# Editing a Helical Minibinder Against a Putative Zinc Protease Domain

The target is a putative ATP-dependent zinc protease domain-containing protein from Cytophagales, and the sequence shown may be only one domain of it. The binding site spans several strands, nearby loops and a short stretch of helix.

Target sequence: MEIIGRVEEVGLTDLGVPLIDAKTDTGAYTSSLHCHDIRVIEEDGKQLLCFSILDPTHDDYQEKEYCLEEFSQAKVRSSNGLTQTRYKIKTRVRIGRSDYKTFFTLTDRKDMRFPILLGRKLLSKRFLVDCSQTYLLPLPKKKKL

Starting binder, 70 residues: GLEEYLKRLEEIDGALEWILWDLKFGKKFKKLRKDKKFKKHLEDMEEIANDMEFLIEDLAAEIAKQKAAQ

A model of the two together, with the target as the first chain:
């Protein structure tokens, strides 16, 4: 098992995001991706989940839209009893020198300070979290060719 | 104890999530997804799986609350 800090720089390799901050959160079960403008559109009889990563108030925000054909959508009850729609995607996250296929729940919550929260689904049996440290894992090296 | 049940639920949910994703997008099941009854069952199973994740989150919060009260 590798040691991971409370904050790391990771990559979303399938989405073409080479570096983005992630917080480890052992109190969260699922991993989350901070998104803006989350919506489902129809194109040529297919449903697409479209979103931007981060929001316009974030220093690292880019006005890039991602649209994916593969996503899950379900209504879930929040802790206050209200129903909301939960969207999930499967994608690869680069942590250190390795890629991990995992699921992210898309969220647009204002109180999410980091673009990514890494939950127990990803962390369990793979990483030990050292809360006293940050950026322990080497930055992904760019492959030339 | 509750922590042991939470761990077991998380293992079940993790496996189920990958299975449902494969049923929804895997090449082997493409013809089955054209069947209306199969699509309805898949939708129902996805809602059940997400309800289970809600239960997992609630159970984890309750365990944390009980530990803080000790």

The binder faces the site with helices 1 and 3. Each mutant is made from the best design so far, called the working design, and compared with it. All structures and effects here are computed, and none has been confirmed by experiment.

## 1. Glu17Gln and Glu53Asp

This pair of edits is predicted to be damaging. In helix 1, Glu17 forms salt bridges with target Lys88 and Lys121, which neutral Gln exchanges for a hydrogen bond to Lys88. In helix 3, Glu53 pairs with target Arg86, Lys88 and Lys121, whereas the shorter Asp only grazes target Tyr29. Lost charge and lost reach are both plausible causes, and the starting design stays.

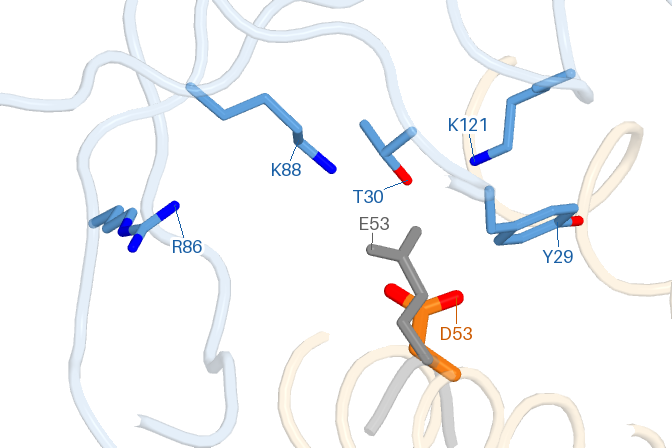
Glu53Asp near target Tyr29, Arg86, Lys88 and Lys121, with the old side chain in gray, the new in orange and target residues in blue. In every panel, a dashed line is a polar contact in that particular model; only those that persist from model to model count as bonds in the text.

## 2. Trp18Glu

Computed binding is essentially unchanged by Trp18Glu. The indole in helix 1 rests against target Lys90, Lys101 and Phe103, and the glutamate replaces that packing with a salt bridge to Lys90. The exchange appears roughly even, so the edit is not adopted.

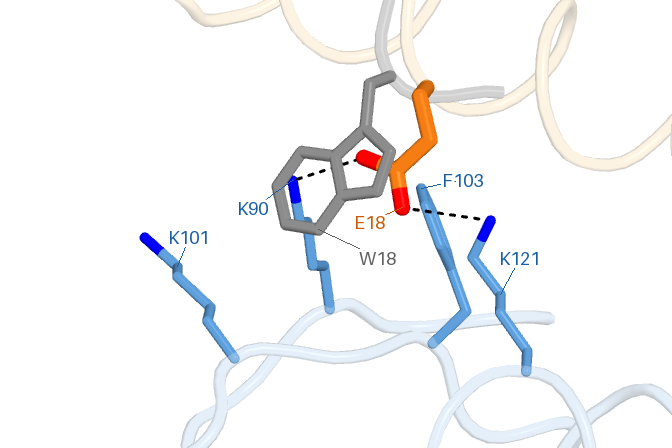
Trp18Glu beside target Lys90, Lys101 and Phe103.

## 3. Glu17Tyr and Trp21Leu

Together, these edits are predicted to destabilize the complex severely. Tyr17 lacks the charge that pairs with target Lys88 and Lys121. Leu21 is much smaller than the tryptophan that covers target Glu70, Phe71, Ile89, Lys90 and Phe103. The mutant cannot be placed reliably on the target, so its contacts are unknown, and either edit could be responsible.

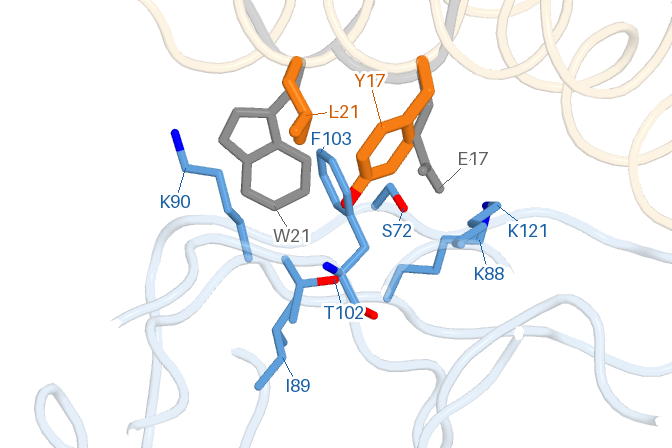
Glu17Tyr and Trp21Leu, superimposed on the earlier design's pose, near target Lys88, Ile89, Lys90 and Phe103.

## 4. Lys24Arg

Lys24Arg is predicted to be tolerated. The lysine in helix 1 donates a hydrogen bond to the backbone of target Phe71, while arginine only brushes Phe71 and Ser72. Elsewhere, helix 3 gains contacts with target Lys75, and binder Glu53 loses its salt bridge to target Lys88. Gains and losses may cancel, and Lys24 stays.

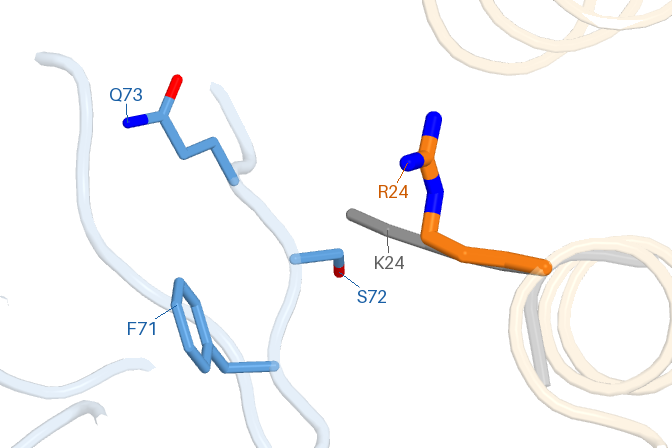
Lys24Arg next to target Phe71, Ser72 and Gln73.

## 5. Glu11His

This edit is expected neither to help nor to hurt. Glu11 in helix 1 pairs with Lys125 in a target loop, and histidine finds no lasting partner. The salt bridge therefore seems to contribute little, as is common for ion pairs exposed to water. The working design is unchanged.

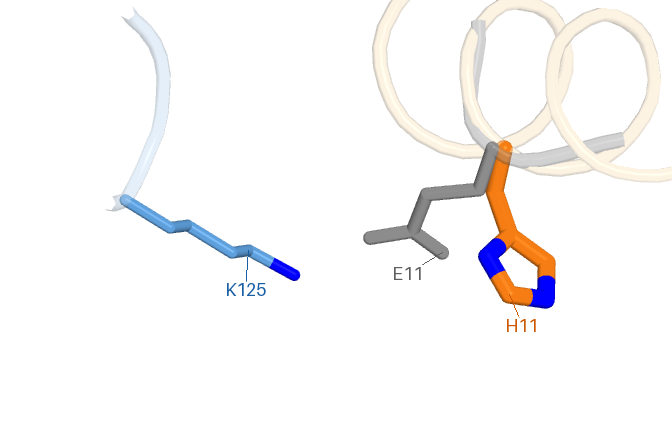
Glu11His beside target Lys125.

## 6. Asp13Asn and Asn50Ser

Computed binding holds about level with these edits. Asn13 keeps the aspartate's hydrogen bond and packing with target Tyr29 but gives up the salt bridge to target Lys121. In helix 3, Asn50 packs against target Ala74, which the smaller serine hardly reaches. A charge at position 13 appears dispensable, but neither edit is kept.

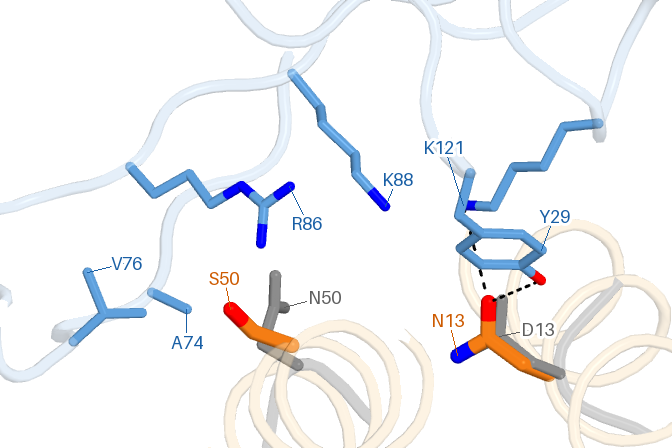
Asp13Asn and Asn50Ser near target Tyr29, Ala74, Val76 and Lys121.

## 7. Asp13Leu and Glu57Asp

This combination is predicted to be advantageous, and it becomes the working design. Leu13 drops the aspartate's polar contacts and offers a nonpolar surface to the ring of target Tyr29. In helix 3, Glu57 only skims target Tyr29 and Thr30. The shorter Asp57 packs against target Ala28, hydrogen bonds to the Tyr29 backbone and forms a salt bridge with target Arg120.

Nearby, the binder's Gly14 gains a backbone hydrogen bond to Tyr29, its Glu53 bonds to Thr30, and its Phe54 settles against target Arg86. Some contacts go, including the salt bridge from binder Glu53 to target Lys121. A closer fit around the Tyr29 loop probably explains the gain, though neither edit can be credited alone.

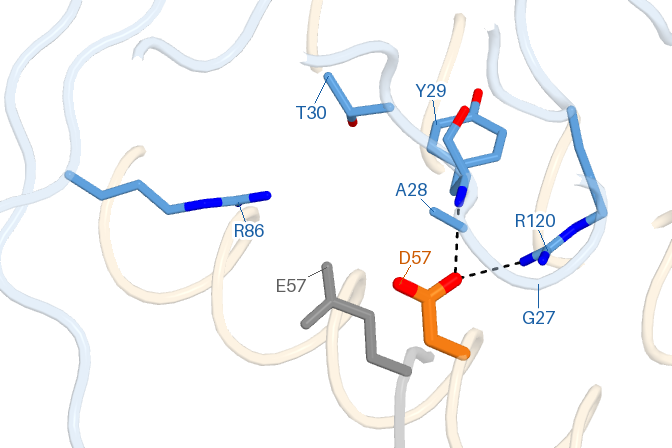
Glu57Asp among target Ala28, Tyr29, Thr30 and Arg120.

## 8. Asn50Glu and Asp57Leu

Computed binding goes down sharply in this mutant. Glu50 looks well suited to its surroundings, replacing a hydrogen bond to target Arg86 with salt bridges to Arg86 and Lys88. Leu57, however, cannot make the aspartate's polar contacts with target Tyr29 and Arg120, and merely grazes target Gly27. Binder Gly14 also loses its bond to Tyr29. Position 57 is the likelier cause, although the edits are not separated.

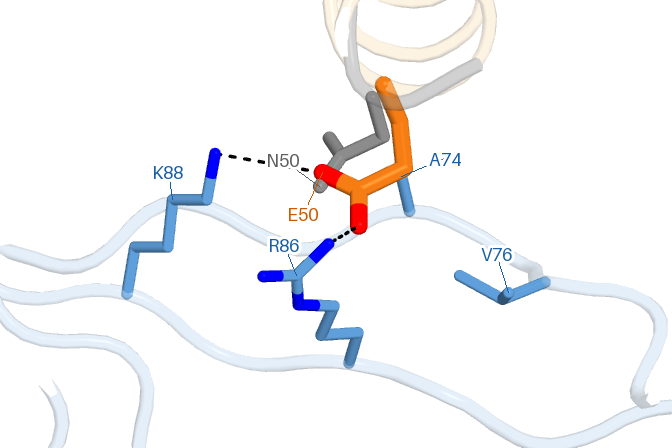
Asn50Glu beside target Ala74, Val76, Arg86 and Lys88.

## 9. Ala49Gln

Ala49Gln is expected to hurt greatly. The alanine in helix 3 has no persistent contact with the target, and glutamine only just reaches target Lys88, so local contacts explain little. Elsewhere, binder Gly14 and Glu53 lose contacts with target Tyr29, and binder Phe54 leaves target Arg86. The larger side chain may disturb how the helices sit.

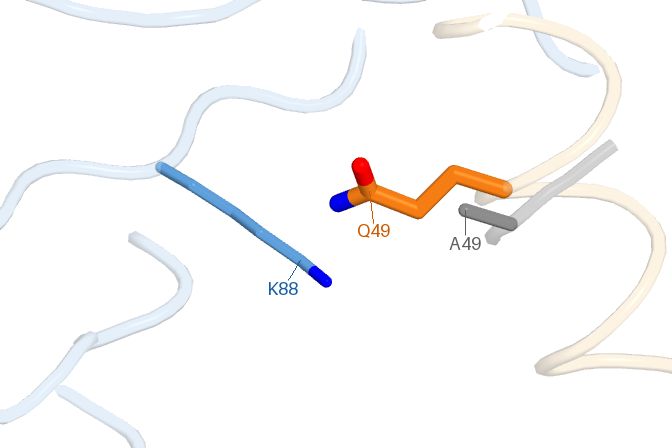
Ala49Gln near target Lys88.

## 10. Glu10Gln and Phe54Leu

These edits are predicted to be highly damaging. Gln10 in helix 1 still packs on target Tyr29, but loses the backbone hydrogen bond to it and reduces the salt bridge with target Arg120 to a hydrogen bond. Leu54 keeps the phenylalanine's contact with target Val76 but not with Arg86. The binder shifts, and its Leu13 and Gly14 lose their hold on Tyr29. Either edit might start this movement.

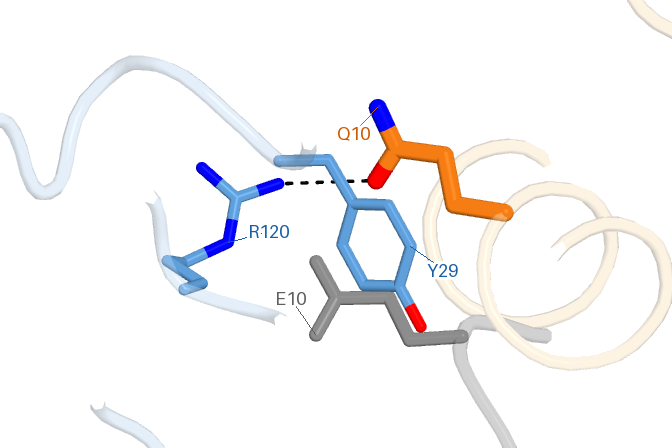
Glu10Gln beside target Tyr29 and Arg120.

## 11. Gly14Phe

Gly14Phe is predicted to destabilize the complex. The new ring packs against target Lys121, but the backbone hydrogen bond from position 14 to target Tyr29 disappears. Glycine probably lets helix 1 approach the tyrosine more closely than a bulky residue can, and it is retained.

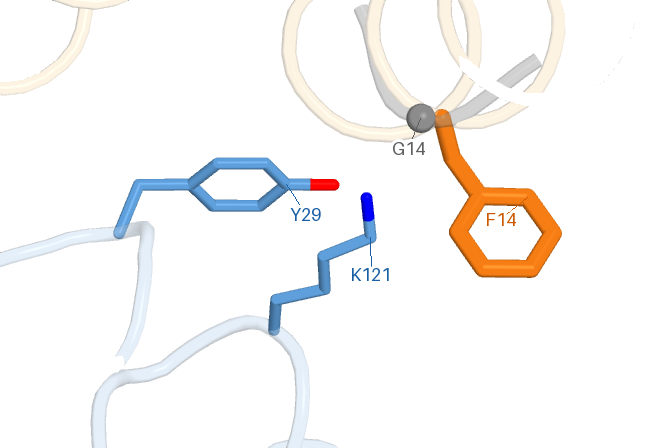
Gly14Phe with target Tyr29 and Lys121.

## 12. Glu53Pro

With Glu53Pro, computed binding goes down steeply. The glutamate packs on target Tyr29, hydrogen bonds to Thr30 and pairs with Arg86 and Lys88, while proline keeps only a faint contact with Thr30. Proline also lacks the amide hydrogen needed for regular helical bonding, so distortion of helix 3 may add to the loss.

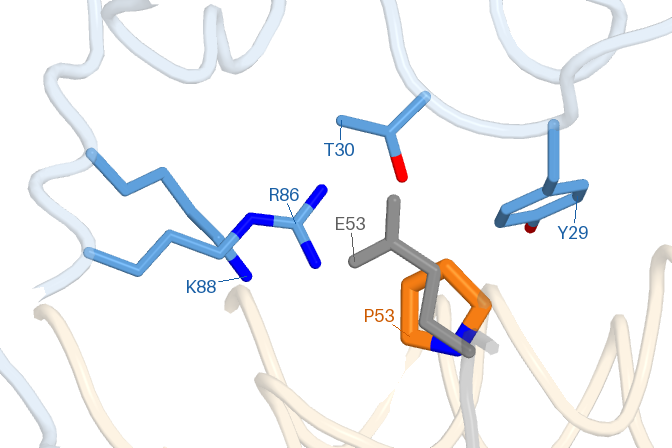
Glu53Pro among target Tyr29, Thr30, Arg86 and Lys88.

## 13. Trp18Glu

Made in the design carrying Leu13 and Asp57, Trp18Glu is expected to help, and it joins the working design. Here the tryptophan makes only slight contact with target Lys90, whereas glutamate forms a salt bridge with it. Binder Glu17 regains packing on target Phe103 and loses its pairing with target Lys121. In mutant 2 the same edit sacrifices substantial packing. Now there is little to give up, which may explain the different result.

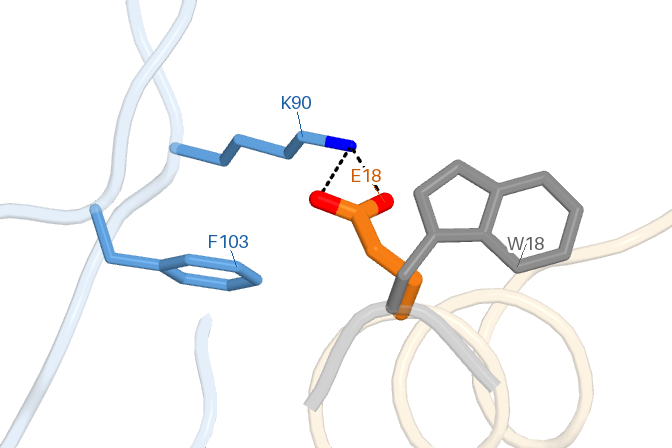
Trp18Glu beside target Lys90 and Phe103.

## 14. Glu46Arg

This edit is expected to hurt. Glu46 in helix 3 lies lightly against target Ser72, Gln73 and Ala74, and arginine packs more fully on Ser72 and Gln73. The added contact does not account for the outcome. One possibility is that a positive charge is unfavorable near a surface rich in lysine and arginine.

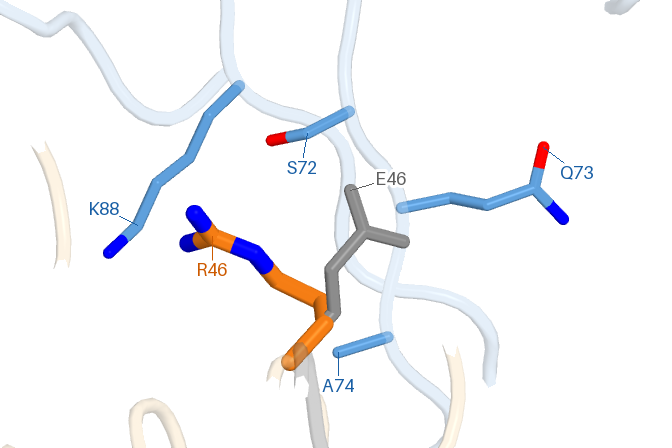
Glu46Arg near target Ser72, Gln73, Ala74 and Lys88.

## 15. Glu10Ile and Ala60Lys

The pair is predicted to destabilize the complex strongly. Ile10 retains packing on target Tyr29 but loses the backbone hydrogen bond and the salt bridge to target Arg120. In helix 3, Ala60 just reaches Arg120, while lysine has no stable partner and may be repelled. The binder moves, pulling its Leu13 off Tyr29. Mutant 10 also shifts when Glu10 is replaced, which suggests an anchoring role, but both mutants carry a second edit.

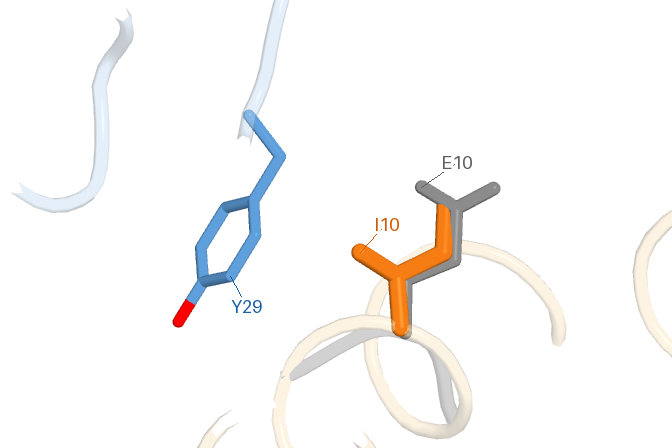
Glu10Ile beside target Tyr29, with the old binder superimposed on the new pose.

## 16. Glu11Gln and Leu13Ala

Computed binding goes down with these edits. Gln11 loses the salt bridge to target Lys125, and Ala13 no longer packs on target Tyr29. Binder Glu17 and Glu18 gain salt bridges to target Lys121, apparently without compensating. Because losing the Lys125 pairing is tolerated in mutant 5, the smaller side chain at position 13 is the more probable cause.

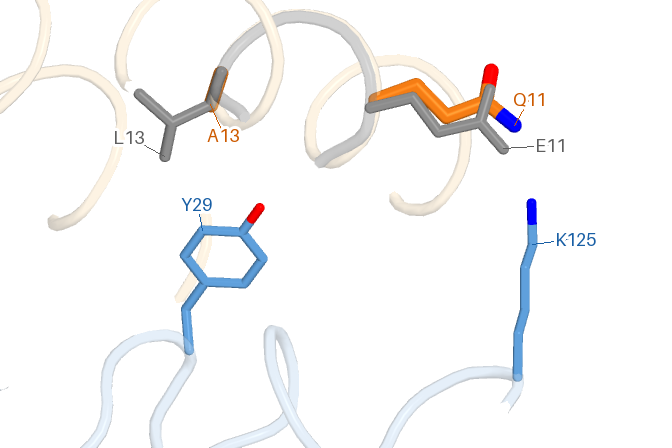
Glu11Gln and Leu13Ala with target Tyr29 and Lys125.

## 17. Phe25Leu and Phe54Met

Replacing these phenylalanines is predicted to be severely damaging. Leu25 in helix 1 keeps contact with target Glu70 but loses Phe71, and binder Lys24 loses its hydrogen bond to the Phe71 backbone. Met54 fails to maintain the packing on target Val76 and Arg86. Broad, rigid rings may fit these surfaces better than aliphatic chains, though each edit's share is unknown.

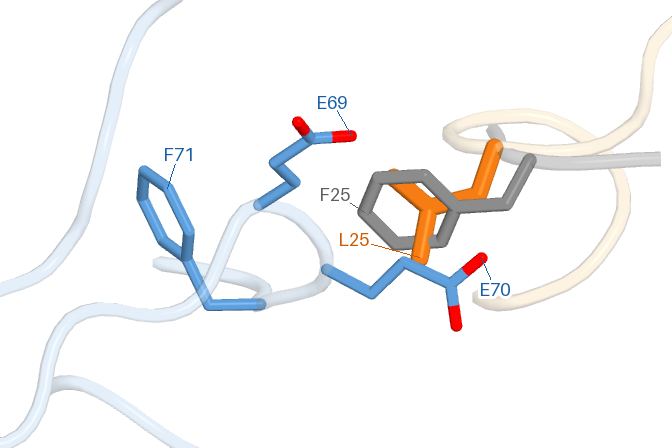
Phe25Leu near target Glu69, Glu70 and Phe71.

## The final design

The best design is mutant 13, which carries Asp13Leu, Trp18Glu and Glu57Asp. Its interface is modelled with confidence, and its predicted binding is far better than that of the starting design.

Final sequence: GLEEYLKRLEEILGALEEILWDLKFGKKFKKLRKDKKFKKHLEDMEEIANDMEFLIDDLAAEIAKQKAAQ

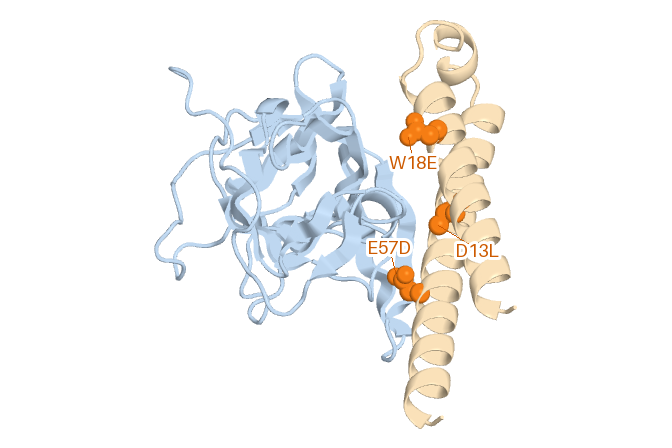
The final complex, with the target in pale blue, the binder in pale orange and side chains that differ from the start as orange spheres.

## What this target wants from a binder

The predictions favor a close fit around target Tyr29. The binder supplies it with leucine at position 13, glycine at 14, and carboxylates at 10 and 57 that also pair with target Arg120. At 57, the preferred design has the shorter aspartate.

They also favor acidic side chains facing the target's basic strands: Glu53 for Arg86 and Lys88, Glu17 for Lys88 and, once the binder carries Leu13 and Asp57, Glu18 for Lys90. Aromatic packing completes the interface, with binder Trp21 and Phe25 around target Phe71, and binder Phe54 against target Val76 and Arg86. Much of this evidence comes from paired edits, so individual contributions remain uncertain. Binder positions 11 and 24 appear more forgiving.

The predictions argue against bulk at positions 14 and 49, proline at 53 and arginine at 46. Mutants that trade the interface aromatics at 21, 25 or 54 for aliphatic residues, or remove the charge at 10, 17 or 57, also fare poorly. New contacts offer little predicted benefit when they come at the expense of the fit around target Tyr29.